# Side-chain changes in a minibinder against a DUF4166 protein

A tryptophan, flanked by methionine and leucine side chains, is the most distinctive residue of this site on a DUF4166 domain-containing protein from Pseudomonadota. The site also takes in a stretch of helix and strands rich in polar residues.

Target sequence: MVDTHAARVTQESGSAPGPSEGELFKKILGAAWQGLHADIRRRFDKNPSPGKALHYSGRLSELRCSRFGRLLGHLTQPLIQGALIPYSDADFPVEIQVYAKPGDPAIYKQRIYRLHGRRPIQFTSFMRESERGEVLEYVGMGLGMKLVLSVENGSLHFRSDGYFWQLFGWRLPLPGLLTPGKTFLWHHNETPERFNIRIEIRHPLMGTTFTQVGVFEEVSAPA

Starting minibinder, 63 residues: LPSTIGATVAEFVELDREAKREQRRRFFRKFPRLYRRFFGGGEDDPLYQRLYRILNAHFDWFA

Co-folded model of the target and the binder:
């Protein structure tokens, strides 16, 4: 199936990022990009095949949700699909697909969590650069966060720097107490094909509200 | 949900739309009259189309 919109958006502009996370991360990290493990750089520099996604398959060793996290997760579950999973589980499969839509500069990630004894949970988010050069991650219904990227010991670190609700072109900051806390994500390389992801959300008063720890592999799409 | 290995971008977009429909169903689970008012006519309903256009205009302007 040929997507004619992609063919029409061929010229470089300030709003048209490249087809890979690597182009965005190089811009944001600058010289720090070279401090990343070479396999991490290669992984993010991949371009998906036209009309297809980059595929990762893995397992979470840990999915944890605190009591306060469970409250927030249940309250937000109907509004933002799977962004705050209100369950705890271990050792279950997760699939991740990274893609772009024609004419859309955002980088989309669709995650499928195959929890034990439950219907699979799908979570789709997208990442884009703001007009001020900030990295924004949207998790549904206009809700999102500003992300700050850094490199430590060859690994890629993300942390949130405020949450917002985007309505009618305005990004309204959310009070910190009404959020699950600051989001931290660590991307550690293991082998050329394998990497570890750790996500923690830490509330200043309630402690760690959400945790995900897993190992993922790059997967070749069938021809 | 089936395995997504080898799926196209169009298939991922449709999976996202299906998930959003289910999200709306869950959100209005306790308000069935309100759900029927806004979504009971399906995606061809004029109220749904007006709501969809408003939301897309909103999200299309996050530059």
């Amino acid at each position: 199936m040929v997507d004619t919109h992609a063919a029409r958006v061929t010229q470089e502009s300030g709003s048209a990022p490249g087809p890979s996370e690597g182009e965005l991360f190089k811009k944001i990290l600058g010289a720090a990009w070279q401090g990343l493990h070479a396999d991490i750089r290669r992984r993010f520099d991949k371009n998906p095949s036209p009309g297809k996604a980059l595929h990762y398959s893995g397992r979470l060793s840990e999915l944890r949700c605190s009591r306060f996290g469970r409250l927030l997760g249940h309250l937000t579950q109907p509004l933002i699909q799977g962004a705050l999973i209100p369950y705890s589980d271990a050792d279950f499969p997760v699939e991740i697909q990274v893609y772009a839509k024609p004419g859309d500069p955002a980088i989309y990630k669709q995650r499928i969590y195959r929890l034990h004894g439950r219907r699979p949970i799908q979570f789709t988010s997208f990442m884009r650069e703001s007009e001020r050069g900030e990295v924004l991650e949207y998790v549904g219904m206009g809700l999102g966060m500003k992300l700050v990227l850094s490199v430590e010991n060859g690994s890629l670190h993300f942390r949130s720097d405020g949450y917002f609700w985007q309505l009618f072109g305005w990004r309204l900051p959310l009070p910190g107490l009404l959020t699950p806390g600051k989001t931290f994500l660590w991307h550690h390389n293991e082998t050329p094909e394998r990497f570890n992801i750790r996500i923690e959300i830490r509330h200043p008063l309630m402690g760690t509200t959400f945790t995900q720890v897993g190992v993922f592999e790059e997967v070749s799409a069938p021809a | 949900l089936p395995s997504t290995i080898g799926a196209t971008v169009a298939e991922f977009v449709e999976l996202d739309r299906e998930a959003k429909r289910e999200q709306r169903r869950r959100f209005f689970r306790k308000f069935p009259r309100l759900y029927r008012r806004f979504f009971g006519g399906g995606e061809d309903d004029p109220l749904y189309q007006r709501l969809y256009r408003i939301l897309n205009a909103h999200f299309d302007w996050f530059a």

All structures and effects described here were predicted by computer, and binding was never measured. Each design changed the binder of the current lead, the best design up to that point, and was compared with it.

## 1. K30L/W61L

Leucine replaced both K30 in the binder's first helix and W61 in its second. The starting binder could not be placed reliably on the target, so neither old residue had assignable contacts. Predicted affinity was higher, and this design became the current lead.

The binder now took a defined position, with L61 grazing target F168 and L30 making no lasting contact. Such sparse contacts did not explain the gain.

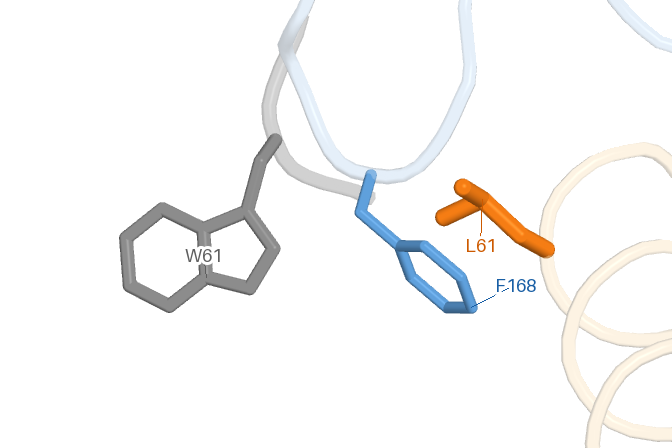
W61L near target F168, with the old binder overlaid on the new pose, the old side chain in gray, the new one in orange and target residues in blue. These views use one predicted model apiece and draw its polar contacts as dashes; only those that persist from model to model count as bonds in the text.

## 2. G6L/Q23I

G6, in the binder's opening loop, had brushed target H55, A221 and P222. Binder Q23 had rested on target P78 and L79 and hydrogen-bonded to their backbone. The pair of changes was expected to reduce affinity sharply.

No reliable placement remained. Isoleucine cannot supply glutamine's side-chain hydrogen bonds, and leucine may have crowded the loop, so either could have been responsible.

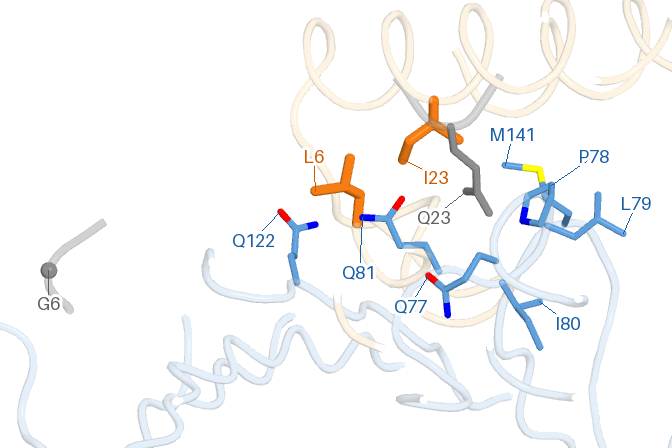
Q23I and G6L overlaid on the earlier pose, with target P78, L79 and their neighbors.

## 3. P2L/L15H

The backbone of binder P2 had hydrogen-bonded to target R114, while binder L15 had only skimmed target Q110 and Q122. Predicted affinity was far lower.

The binder's position became uncertain. Removing proline may have loosened the loop, or histidine may have supported the helix less well than leucine.

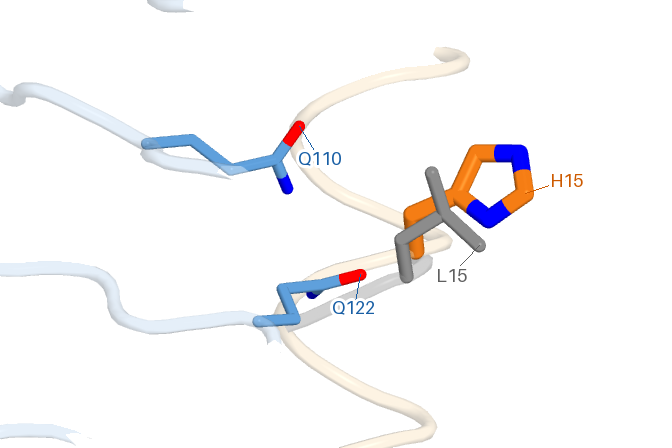
L15H beside target Q110 and Q122.

## 4. Q23M/H58L

Binder Q23 had bonded to the backbone of target P78 and L79. Binder H58 had lain against target M141, W165 and L167, hydrogen-bonding to W165 and the M141 backbone. Replacing both was predicted to diminish binding greatly.

No dependable complex emerged. Both new side chains were nonpolar, which suggested that hydrophobic bulk could not stand in for hydrogen bonds at one or both positions.

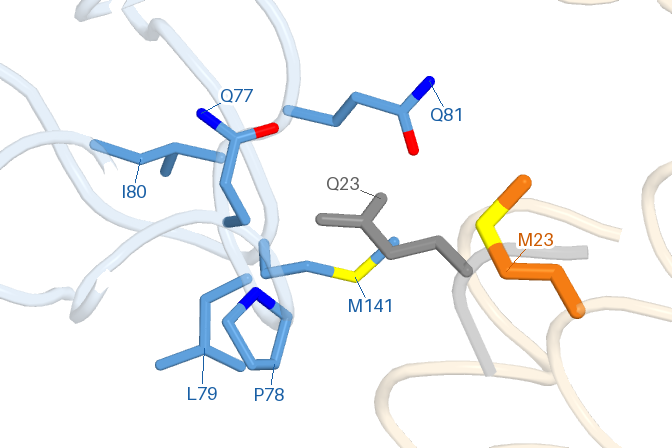
Q23M overlaid on the earlier pose, near target P78, L79 and Q81.

## 5. F27L/L61P

Binder F27 had leaned on target P78, and binder L61 had lightly touched target F168. These changes were expected to reduce affinity.

The variant had no trustworthy placement. Proline lacks the backbone NH that helices use and may have disturbed the second helix, although losing the aromatic ring could also have mattered.

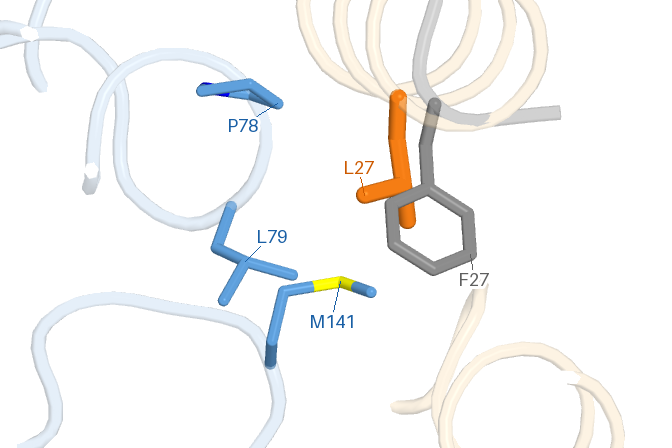
F27L with target P78, L79 and M141.

## 6. V13W

V13, in the binder's first helix, had sat against target K101. With tryptophan there, predicted affinity was lower.

The binder no longer settled in a clear position. The large indole ring probably did not fit a space that suited valine.

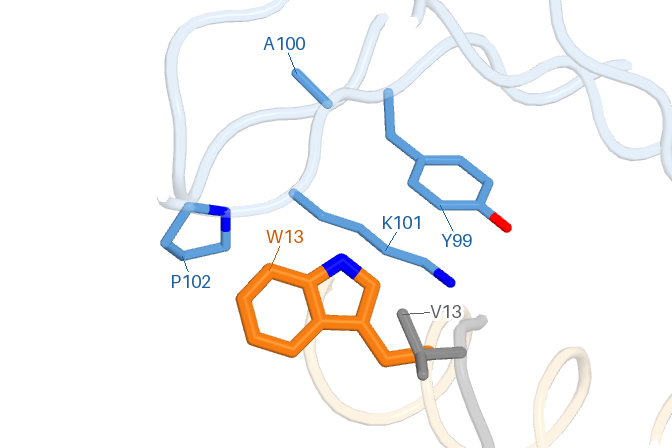
V13W beside target Y99, A100 and K101.

## 7. F12L

Binder F12 had spread over target A53, H55, Q97, Y99 and Q110, its backbone bonded to Q110. Leucine was predicted to boost binding, and the change was carried forward.

L12 kept the backbone bond and the packing against target Q97 and Y99. In the binder's loop, S3 gained a hydrogen bond to target E95 and I5 met target E95 and V219, though binder H58 lost its packing on target M141. A smaller side chain may have let the loop sit closer, a reminder that a residue touching less can help its neighbors touch more.

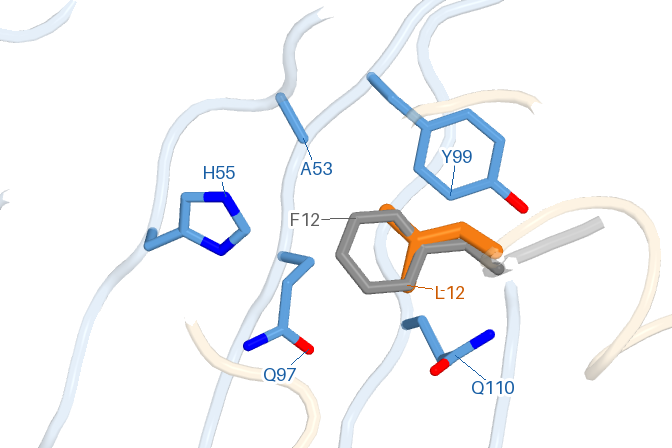
F12L among target A53, H55, Q97, Y99 and Q110.

## 8. G6R/L15T

In the current lead, G6 and L15 made backbone hydrogen bonds to target H55 and Q122, respectively. The new design had lower predicted affinity.

Both bonds disappeared: R6 only grazed target P222, and T15 rested on target Q122. Binder L1 also lost hold of target I112, R114 and P120. Arginine may have displaced the loop, though threonine's modest helix propensity was another possible cause.

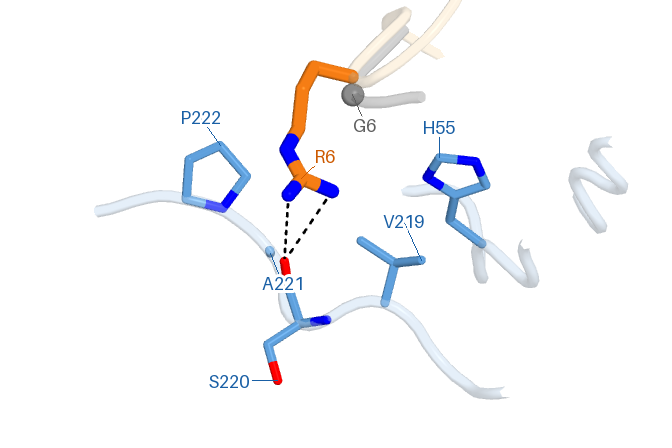
G6R near target H55, V219, A221 and P222.

## 9. I54L/H58Y

In the binder's second helix, I54 had contacted target F168, while H58 had touched target L167 and bonded to the target's M141 backbone. Together the changes were expected to enhance affinity greatly, and both entered the current lead.

Y58 kept that bond, packed against target M141, W165 and L167, and hydrogen-bonded to W165. L54 had no stable contact, but binder L61 now lay on target F168, and binder F62 traded target Q166 for L167. Tyrosine's longer reach plausibly suited this patch, although neither change was tested alone.

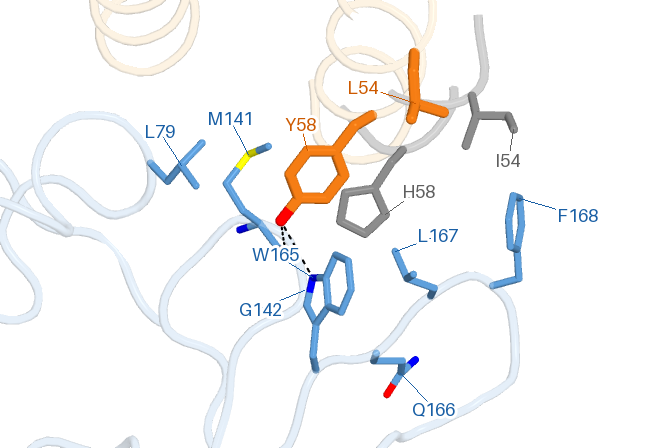
H58Y and I54L with target M141, W165, L167 and F168.

## 10. F62Y

Binder F62 had covered target M141, G142 and L167. Adding a hydroxyl left predicted affinity about the same, and the current lead stood.

Y62 kept target M141 and G142 but exchanged L167 for a hydrogen bond to the Q166 backbone. The gain and loss may have canceled.

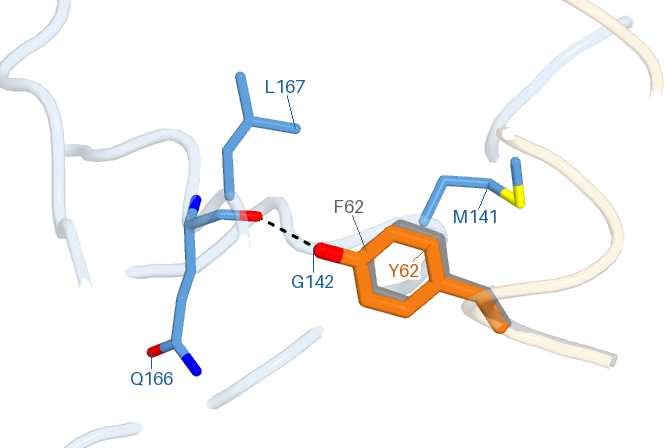
F62Y beside target M141, G142, Q166 and L167.

## 11. R26E/F27Y

Binder R26 had hydrogen-bonded to target Q81, and binder F27 had pressed on target P78 and L79. This pair was predicted to diminish binding.

Y27 retained that packing, whereas E26 found no steady partner, and binder T4 lost its backbone bond to target Q97. The shorter, oppositely charged glutamate seemed the likelier cause, though it was not isolated.

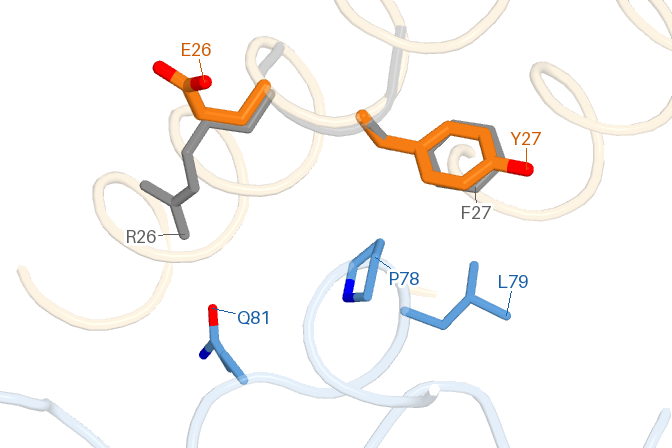
F27Y and R26E near target P78, L79 and Q81.

## 12. D16F/Y58Q

Binder D16 had touched and hydrogen-bonded to target T124, and binder Y58 had engaged target M141, W165 and L167. Predicted affinity came out much lower.

The complex could no longer be modelled with confidence. Phenylalanine could not replace aspartate's hydrogen bond and glutamine lacked tyrosine's ring, so each helix may have lost an anchor.

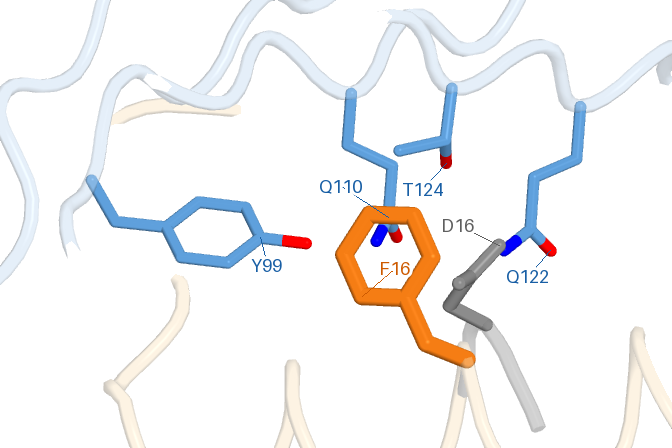
D16F overlaid on the earlier pose, with target Y99, Q110, Q122 and T124.

## 13. A19H/F62Y

Binder A19 had just reached target Q122, while binder F62 had lain on target M141, G142 and L167. Expected affinity was essentially unchanged, so neither change was kept.

H19 packed against target Q81 and Q122 and bonded to the Q122 backbone, and Y62 behaved as in design 10. Binder V9 gained target A53, but binder Q23 lost its bond to target P78, and binder Y58 left target L167. New contacts apparently came at the expense of old ones.

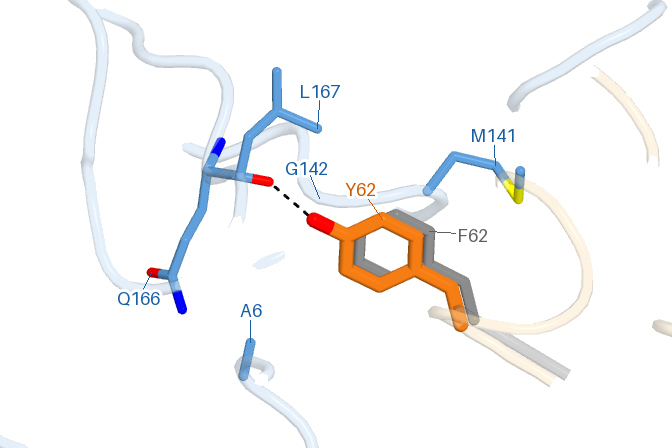
F62Y with target M141, G142, Q166 and L167.

## 14. S3T

S3, in the binder's loop, had hydrogen-bonded to target E95. Threonine made little difference to predicted affinity, and serine stayed.

T3 formed the same bond, suggesting that either hydroxyl side chain could serve.

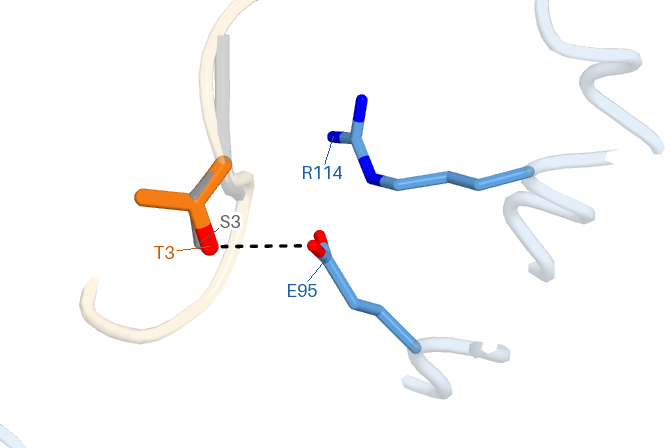
S3T near target E95 and R114.

## 15. Y58F

Besides packing on the target, binder Y58 had hydrogen-bonded to its W165 and its M141 backbone. Removing the hydroxyl was expected to reduce affinity.

F58 still lay against target M141 and W165, but both bonds vanished, and neither it nor binder F62 held target L167. This single change indicated that the hydroxyl added something the ring alone could not.

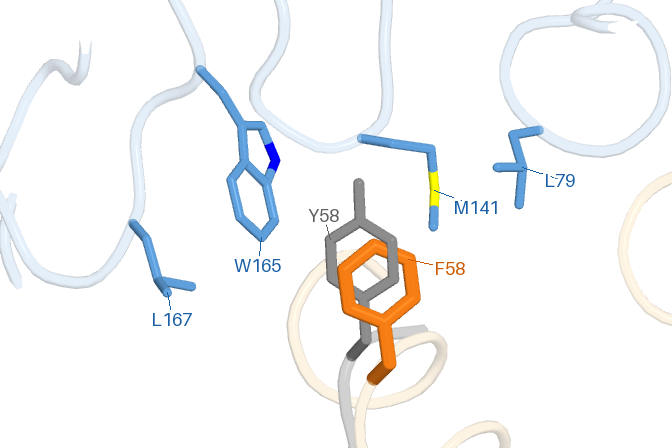
Y58F among target L79, M141, W165 and L167.

## 16. I5N

Binder I5 had nestled against target H55, E95 and V219. Predicted affinity held roughly level, and the change was not adopted.

N5 kept target V219 and bonded to target Q97, while binder T4 lost its backbone bond to that glutamine. A polar contact seemed able to offset the lost packing.

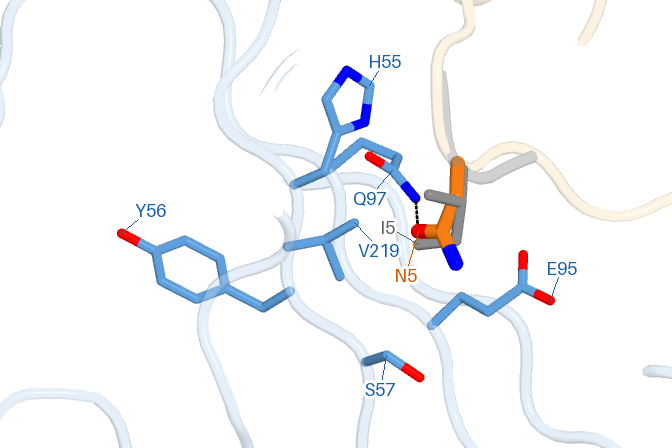
I5N with target H55, E95, Q97 and V219.

## 17. S3L/A19S

Binder S3 had bonded to target E95, and binder A19 had brushed target Q122. The two changes were predicted to diminish binding.

S19 touched the target much as alanine had, but L3 lost the bond and only skimmed target R114. Binder L1 left target I112, and binder P2 and T4 lost backbone bonds to target R114 and E95. This loosening pointed to S3L, without proving it.

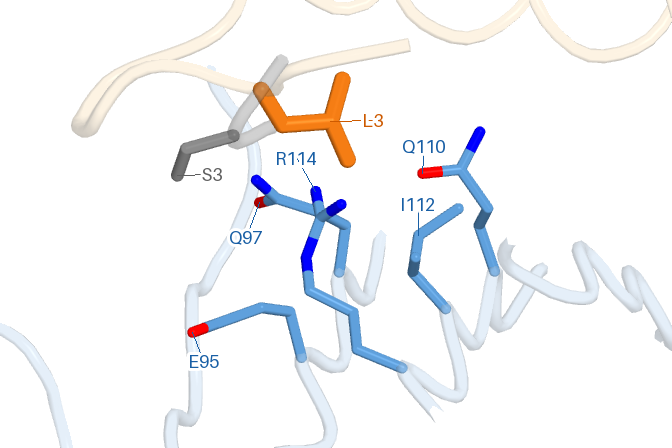
S3L near target E95, I112 and R114.

## What this target wants from a binder

Design 9 was the best overall, combining F12L/K30L/I54L/H58Y/W61L, with far higher predicted affinity than the start.

Final sequence: LPSTIGATVAELVELDREAKREQRRRFFRLFPRLYRRFFGGGEDDPLYQRLYRLLNAYFDLFA

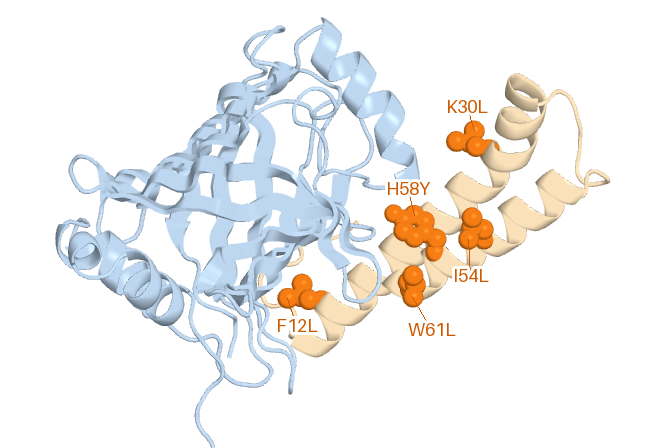
The final complex, with the target in pale blue, the binder in pale orange and side chains that differ from the start as orange spheres.

The predictions favored a binder holding three regions. At target M141, W165 and L167, they preferred tyrosine at binder position 58, offering both a ring and a hydroxyl, with phenylalanine or tyrosine at 62. Around target P78, L79 and Q81, they favored keeping the binder's hydrogen-bonding Q23 and R26 beside aromatic F27. Along the target's strands, they favored a close-lying binder loop with a hydroxyl at 3, hydrogen bonds from T4 and glycine at 6, followed by leucine at 12, compact valine at 13 and aspartate at 16. Position 5 accepted isoleucine or asparagine.

The predictions disfavored the aromatic residues tried at 12 and 13, and loss of the hydroxyl at 58. On the less direct evidence of paired changes, they also argued against bulk at 6, proline at 61, glutamate at 26, and nonpolar replacements at 3, 16 and 23.